The binder covered a surface of an antibiotic biosynthesis monooxygenase from Actinomycetota that was mostly helical, with nearby strands and loops completing the site. Every structure and binding outcome described here was computed, and none was tested by experiment.

Target sequence: MFVNLVRFPALVEGREAAFVEWFERSNKVYRDFPGFVLRRLLRSADGSYAAVVEHASELTFMAMHTSPERQQMWDEVEPLLQGRPEPAFFEVVDEVLPESCSLEDRS

Starting binder, a miniprotein of 92 residues: PGKLERLFKKYDKMTPKEREKYIKKVKKEVKKGVSKKDLLKLLKKYHKNQVALSFIIGVLEAVDEMAEAGSEDAKSILKDALALMRELFGGS

Computed backbone of the complex, before any changes:
């Protein structure tokens, strides 16, 4: 399991609703990639945004991250941001899930 | 130029439909043997080229299959290639 924790820069003033709407639309694009696990938009108390992206492997993440579809989504969000997102890459080394979720692995 | 770069240059001249077919041939060639040095050089040289990235992902998929089949050389190649991708796409 591979995780990207991305911190978004400040948004262009007045564009928060457009950014949140973009994130919701982009989820429909990213969910169709092989190896997709989850994607979450986070907001801190100070109003800054972050996202969590989890993939089955680093290769499946990089296949998505370097895709034309990802480039198109980036081109759409870039005008809403006052800088570059800051990714941070992690390998999942431990995880616990609710007992009722244990069967989704199937293999 | 190395073998992988020659294969990429041919791939780059193709239509998207031709590329889908050709990448299968490239994967077969990669499974016969692939140079880590050539792969890393290609990635460093072309990491901003969308067509080159698609080609490289295809190559890495074949390397991944070799690693799943137990090739230690393929595991090493995959590890180093992905580490380079993290460096190129993660910090700048």
């Amino acid at each position: 399991m591979f995780v990207n924790l991305v911190r978004f820069p400040a948004l262009v003033e007045g564009r928060e609703a457009a950014f949140v709407e973009w994130f919701e639309r982009s989820n429909k694009v990213y969910r169709d990639f092989p190896g997709f696990v989850l994607r979450r938009l986070l907001r801190s108390a100070d109003g800054s945004y972050a996202a969590v992206v989890e993939h089955a492997s680093e290769l499946t993440f990089m296949a998505m991250h370097t895709s034309p579809e990802r480039q198109q989504m980036w081109d759409e969000v870039e005008p809403l941001l006052q800088g570059r997102p800051e990714p941070a890459f992690f390998e999942v080394v431990d995880e616990v899930l609710p007992e009722s979720c244990s069967l989704e692995d199937r293999s | 130029p190395g073998k992988l770069e020659r294969l990429f240059k041919k791939y780059d001249k193709m239509t998207p439909k031709e590329r889908e077919k050709y990448i299968k041939k490239v994967k077969k060639e990669v499974k016969k043997g692939v140079s880590k040095k050539d792969l890393l050089k290609l990635l460093k040289k072309y990491h901003k080229n969308q067509v080159a990235l698609s080609f490289i992902i295809g190559v890495l998929e074949a390397v991944d299959e070799m690693a799943e089949a137990g090739s230690e050389d393929a595991k090493s190649i995959l590890k180093d290639a992905l580490a380079l991708m993290r460096e190129l796409f993660g910090g700048s």

Two binder helices formed the starting interface. From helix 4, Q50, L53, I57, L60 and D64 lay along the target between its P68 and L59. From helix 5, L82, M85, R86 and F89 met target E58, L59, M62, H65 and T66, as well as the target's own F89.

## Candidate 1: L82->N

The mutation L82->N, in binder helix 5, was predicted to diminish binding greatly. The leucine had rested against target E58 and L59, whereas the asparagine variant could not be placed reliably on the target. Asparagine is close to leucine in size, so its polar amide was the likely problem. The starting design remained the running best.

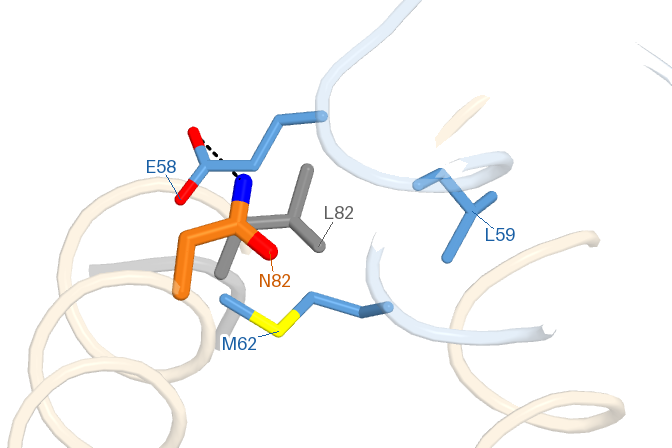
L82->N beside target E58, L59 and M62, with the old side chain in gray, the new one in orange and target residues in blue. The close-ups each come from a single predicted structure, whose polar contacts are dashed; the text counts only contacts that most of the models share.

## Candidate 2: L60->E

In helix 4, L60->E was also predicted to diminish binding sharply, and it was dropped. Binder L60 had touched target L59, and with glutamate there no dependable binding arrangement emerged. A charge beside a hydrocarbon side chain probably lost contact with water without gaining a partner.

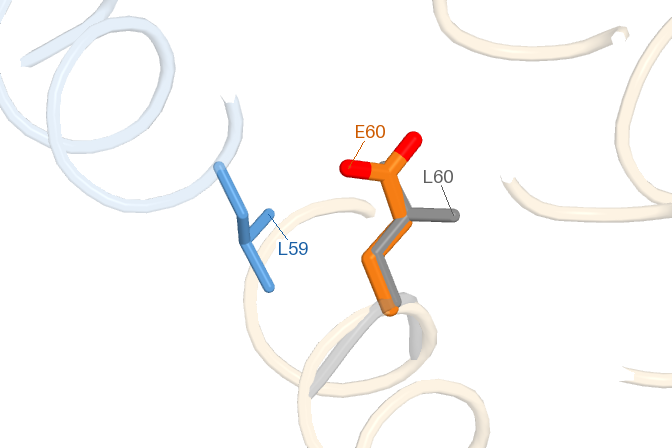
L60->E near target L59, with the variant superimposed on the earlier design's pose.

## Candidate 3: L82->K

Lysine, introduced by L82->K, was predicted to diminish binding severely. The position of the binder became uncertain, leaving no clear counterpart to the leucine's contacts with target E58 and L59. Although lysine might in principle pair with E58, the result suggested that nonpolar packing mattered more here. The starting design was retained.

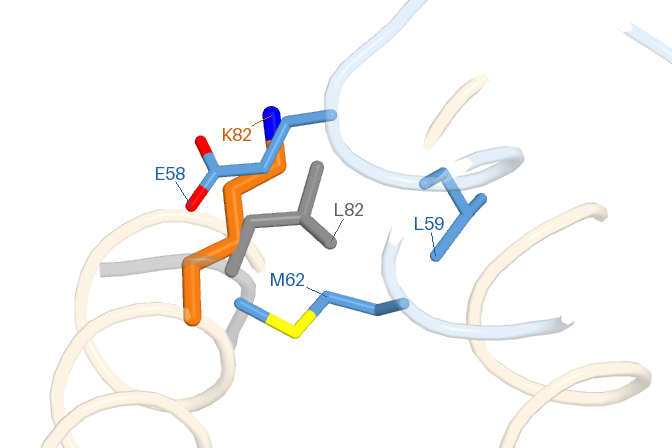
L82->K with target E58, L59 and M62.

## Candidate 4: L82->F

L82->F was predicted to boost binding, and this candidate became the running best. Phenylalanine kept the contacts with target E58 and L59 and also reached M62, so the larger ring plausibly filled this patch more completely. The gain came despite losses elsewhere: binder Q50 gave up its hydrogen bond to the backbone of target T66, binder L60 eased away from target L59, and binder R86 no longer packed against target E58, although their salt bridge survived.

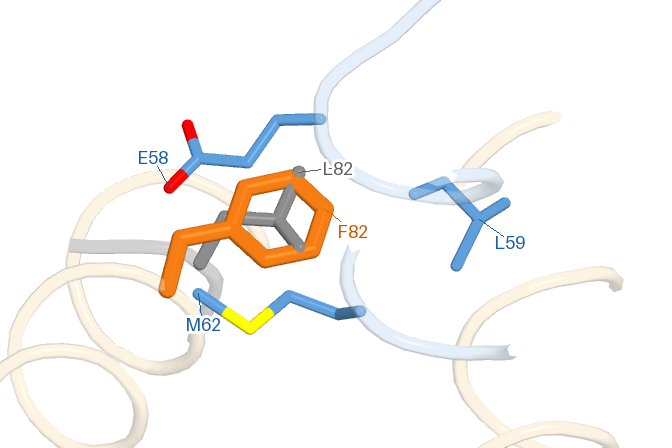
L82->F shown against target E58, L59 and M62.

## Candidate 5: D64->M

Added to the F82 design, D64->M in helix 4 was predicted to diminish binding and was not kept. Methionine lay against target L59 just as aspartate had, but binder F82 lost its contact with target M62. The more hydrophobic side chain thus found no new partner and may have disturbed the packing nearby.

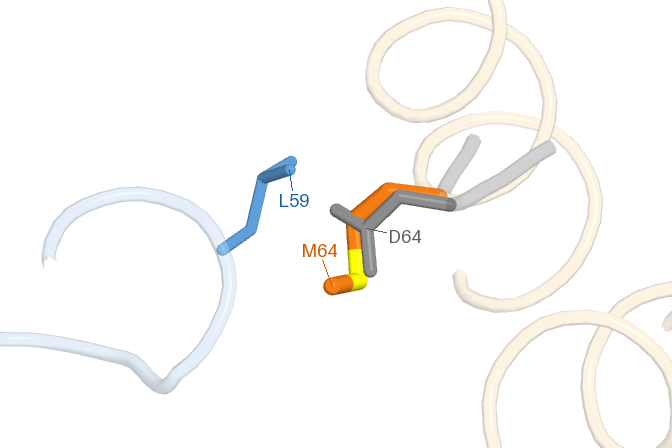
D64->M next to target L59.

## Candidate 6: S92->D

At the binder's C-terminus, S92->D left predicted binding essentially unchanged. Serine had made backbone hydrogen bonds to target H65 and R70, while aspartate formed a salt bridge with target R84 instead. One set of polar interactions apparently offset the other, and the running best kept its serine.

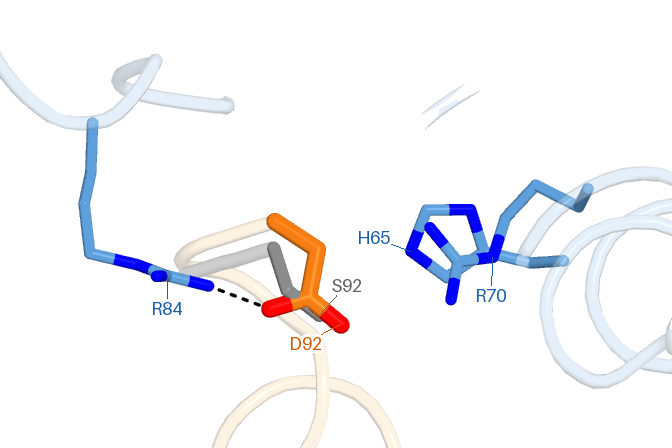
S92->D among target H65, R70 and R84.

## Candidate 7: I57->V

Shortening a helix 4 side chain with I57->V was predicted to diminish binding. Isoleucine had spanned target M62 and A63, but valine, one carbon smaller, reached only A63. The reduced nonpolar contact probably explained the cost of this conservative mutation, and isoleucine stayed.

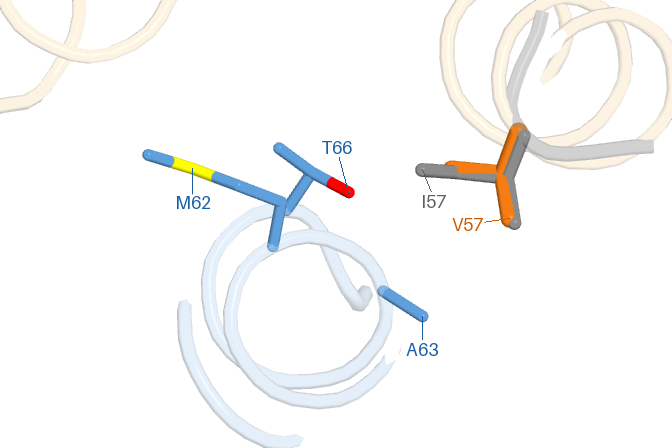
I57->V with target M62, A63 and T66.

## Candidate 8: F82->T

F82->T was predicted to diminish binding drastically and was rejected. Where the ring had covered target E58, L59 and M62, threonine gave no trustworthy model of the complex. Being both small and polar, it presumably supplied little of the surface this patch needed.

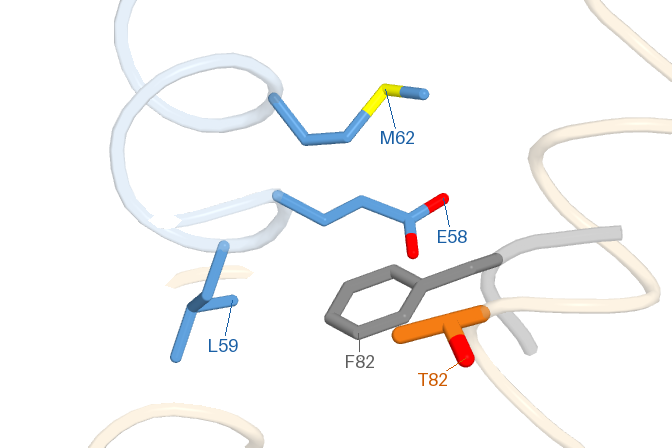
F82->T beside target E58, L59 and M62.

## Candidate 9: L60->F

The mutation L60->F was predicted to diminish binding, so the running best stood. Binder L60 by now only grazed target L59, and phenylalanine made fuller contact with it. The contacts therefore did not explain the decline, a reminder that a closer touch need not mean a better interface.

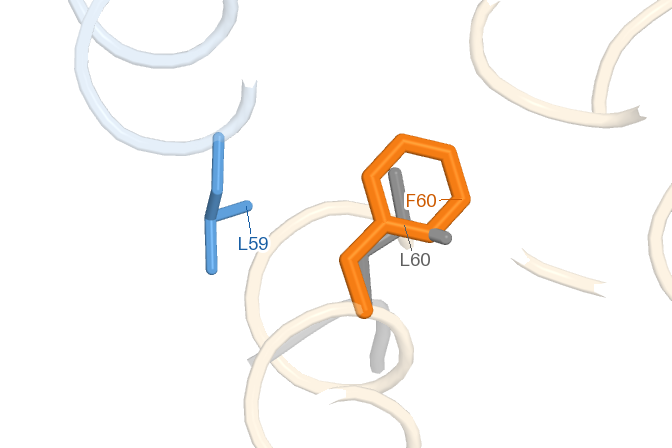
L60->F alongside target L59.

## Candidate 10: S92->M

In the terminal loop, S92->M was predicted to boost binding, and it joined F82 in the running best. Methionine retained the backbone hydrogen bond to target R70 but lacked serine's bond to target H65. A long, flexible side chain might settle loosely on the neighboring surface, though the contacts offered no clear reason for the gain.

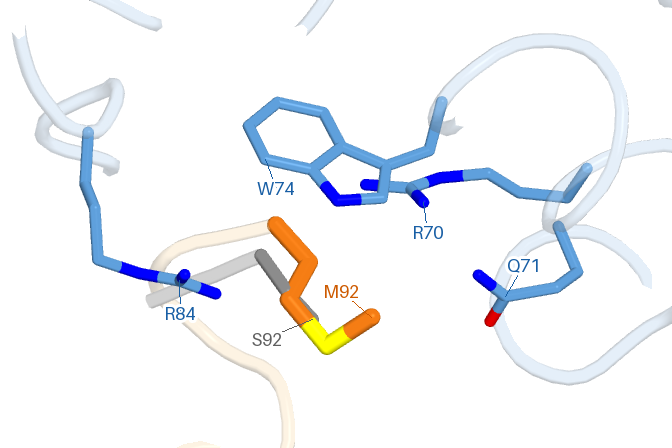
S92->M with target R70, Q71, W74 and R84.

## Candidate 11: R86->F

Back in helix 5, R86->F was predicted to diminish binding by a wide margin and was discarded. Arginine had formed a salt bridge with target E58 while leaning on target F89. Phenylalanine touched target F61, M62 and F89 but could not pair with the charge. Binder E61 gained a contact with target L59, while binder I57 lost target M62 and binder F89 lost its backbone hydrogen bond to target H65. The added packing seemingly could not repay the missing salt bridge and these shifts.

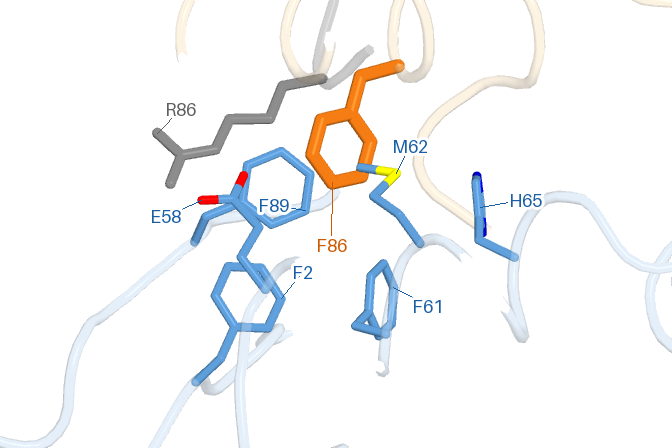
R86->F amid target F2, E58, F61, M62, H65 and F89.

## Candidate 12: G91->H

G91->H, in the terminal loop, was predicted to boost binding. Glycine had made a backbone hydrogen bond to target R84, whereas histidine lay against that residue, and the adjacent binder M92 now met target W74. The mutation may have repositioned the tail so that methionine could use the tryptophan's broad aromatic surface. The running best now carried L82->F/G91->H/S92->M.

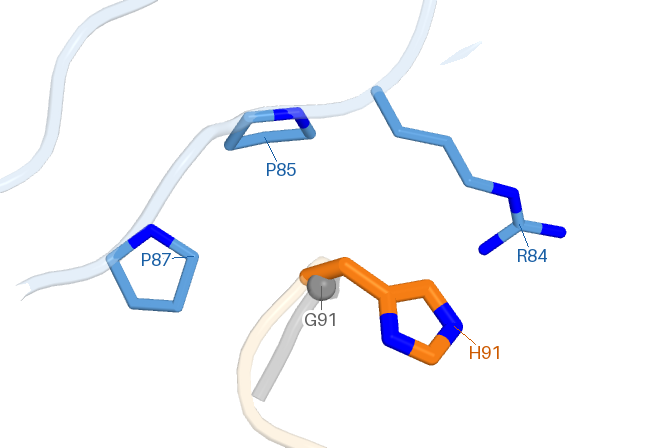
G91->H near target R84, P85 and P87.

## Candidate 13: Q50->Y

With Q50->Y, a change to helix 4 was predicted to diminish binding, and glutamine was retained. It had touched only target P68, while tyrosine contacted target S67, P68 and Q71 and hydrogen bonded to Q71. These richer contacts left the poorer outcome unexplained.

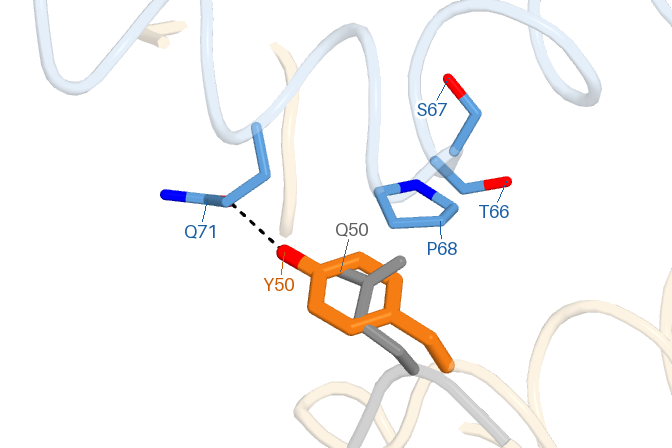
Q50->Y with target T66, S67, P68 and Q71.

## Candidate 14: G90->V

The loop mutation G90->V was predicted to diminish binding and was set aside. Glycine had only brushed target H65, P87 and F89. Valine settled against P87 and binder F89 gained packing against target H65, but binder M92 lost target W74. Valine permits fewer backbone conformations than glycine and may have pulled the tail out of place.

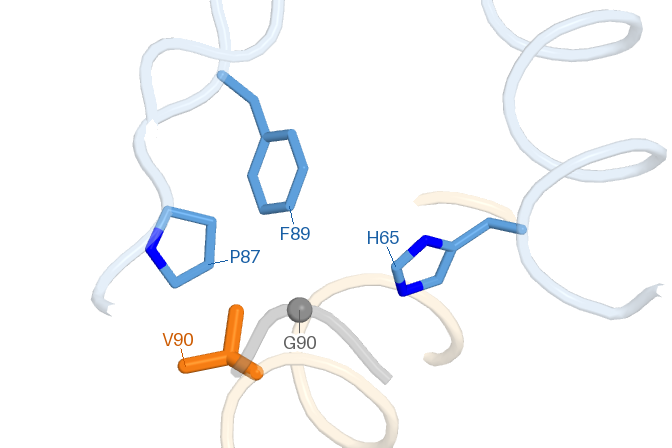
G90->V beside target H65, P87 and F89.

## Candidate 15: I57->P

I57->P was predicted to diminish binding steeply, leaving the running best as it was. In that design isoleucine rested on target A63, whereas proline held no consistent contact with the target. Proline lacks the backbone amide hydrogen that a helix relies on, so it probably distorted helix 4 as well as removing packing.

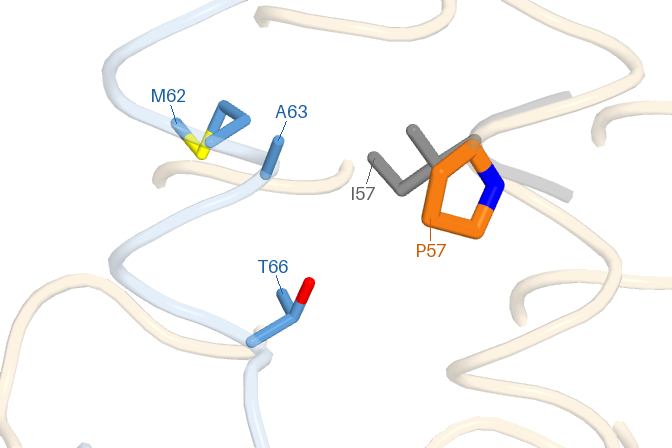
I57->P near target M62, A63 and T66.

## Candidate 16: F82->V

F82->V was predicted to diminish binding greatly and was not adopted. Valine still touched target E58 and L59 but fell short of M62. Binder Q50 regained its hydrogen bond to the backbone of target T66 and binder L60 its contact with target L59, while binder L53 lost target T66 and binder M92 lost target W74. Since valine is nonpolar, the result suggested that position 82 needed bulk as well as hydrophobicity.

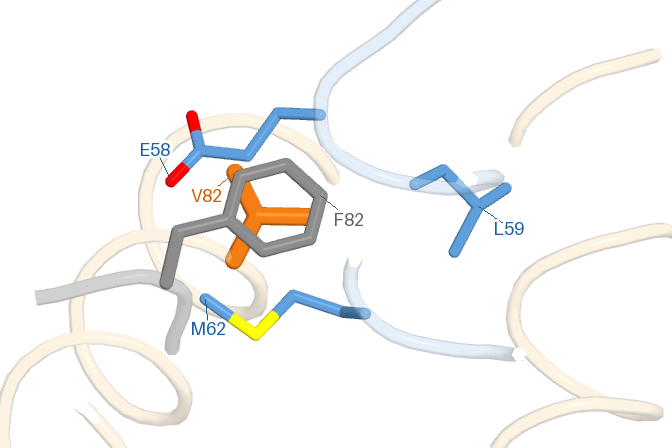
F82->V with target E58, L59 and M62.

## The resulting design

The best design overall was candidate 12, carrying L82->F/G91->H/S92->M. Together these mutations were predicted to boost binding greatly over the start, and the interface was modelled with confidence.

Final sequence: PGKLERLFKKYDKMTPKEREKYIKKVKKEVKKGVSKKDLLKLLKKYHKNQVALSFIIGVLEAVDEMAEAGSEDAKSILKDAFALMRELFGHM

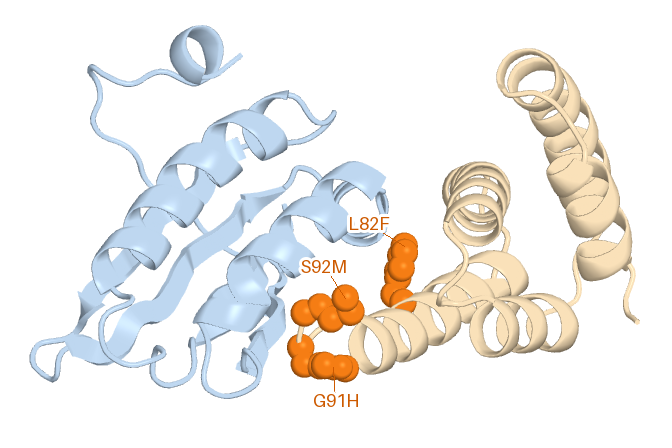
The whole final complex, with the target in pale blue, the binder in pale orange and the side chains that differ from the start as orange spheres.

The predictions favored a binder that covered target L59, M62 and A63 with well-fitted, mostly nonpolar side chains. Binder position 82 called for a large hydrophobic residue, with phenylalanine ahead of leucine, and position 57 did best with isoleucine. Arginine was preferred at 86, where it paired with target E58. Binder L53, M85 and F89 completed the packing on target M62 and T66, although they were never varied. In the tail, the favored combination was glycine at 90, histidine at 91 against target R84, and methionine at 92 against target W74.

The changes to avoid, by the same predictions, were small, polar or charged residues at binder position 82, glutamate at 60, valine or proline at 57, and valine at 90. Extra hydrophobic bulk was no general remedy: tyrosine at 50, phenylalanine at 60 or 86 and methionine at 64 all diminished predicted binding, so the original glutamine, leucine, arginine and aspartate remained the preferred choices.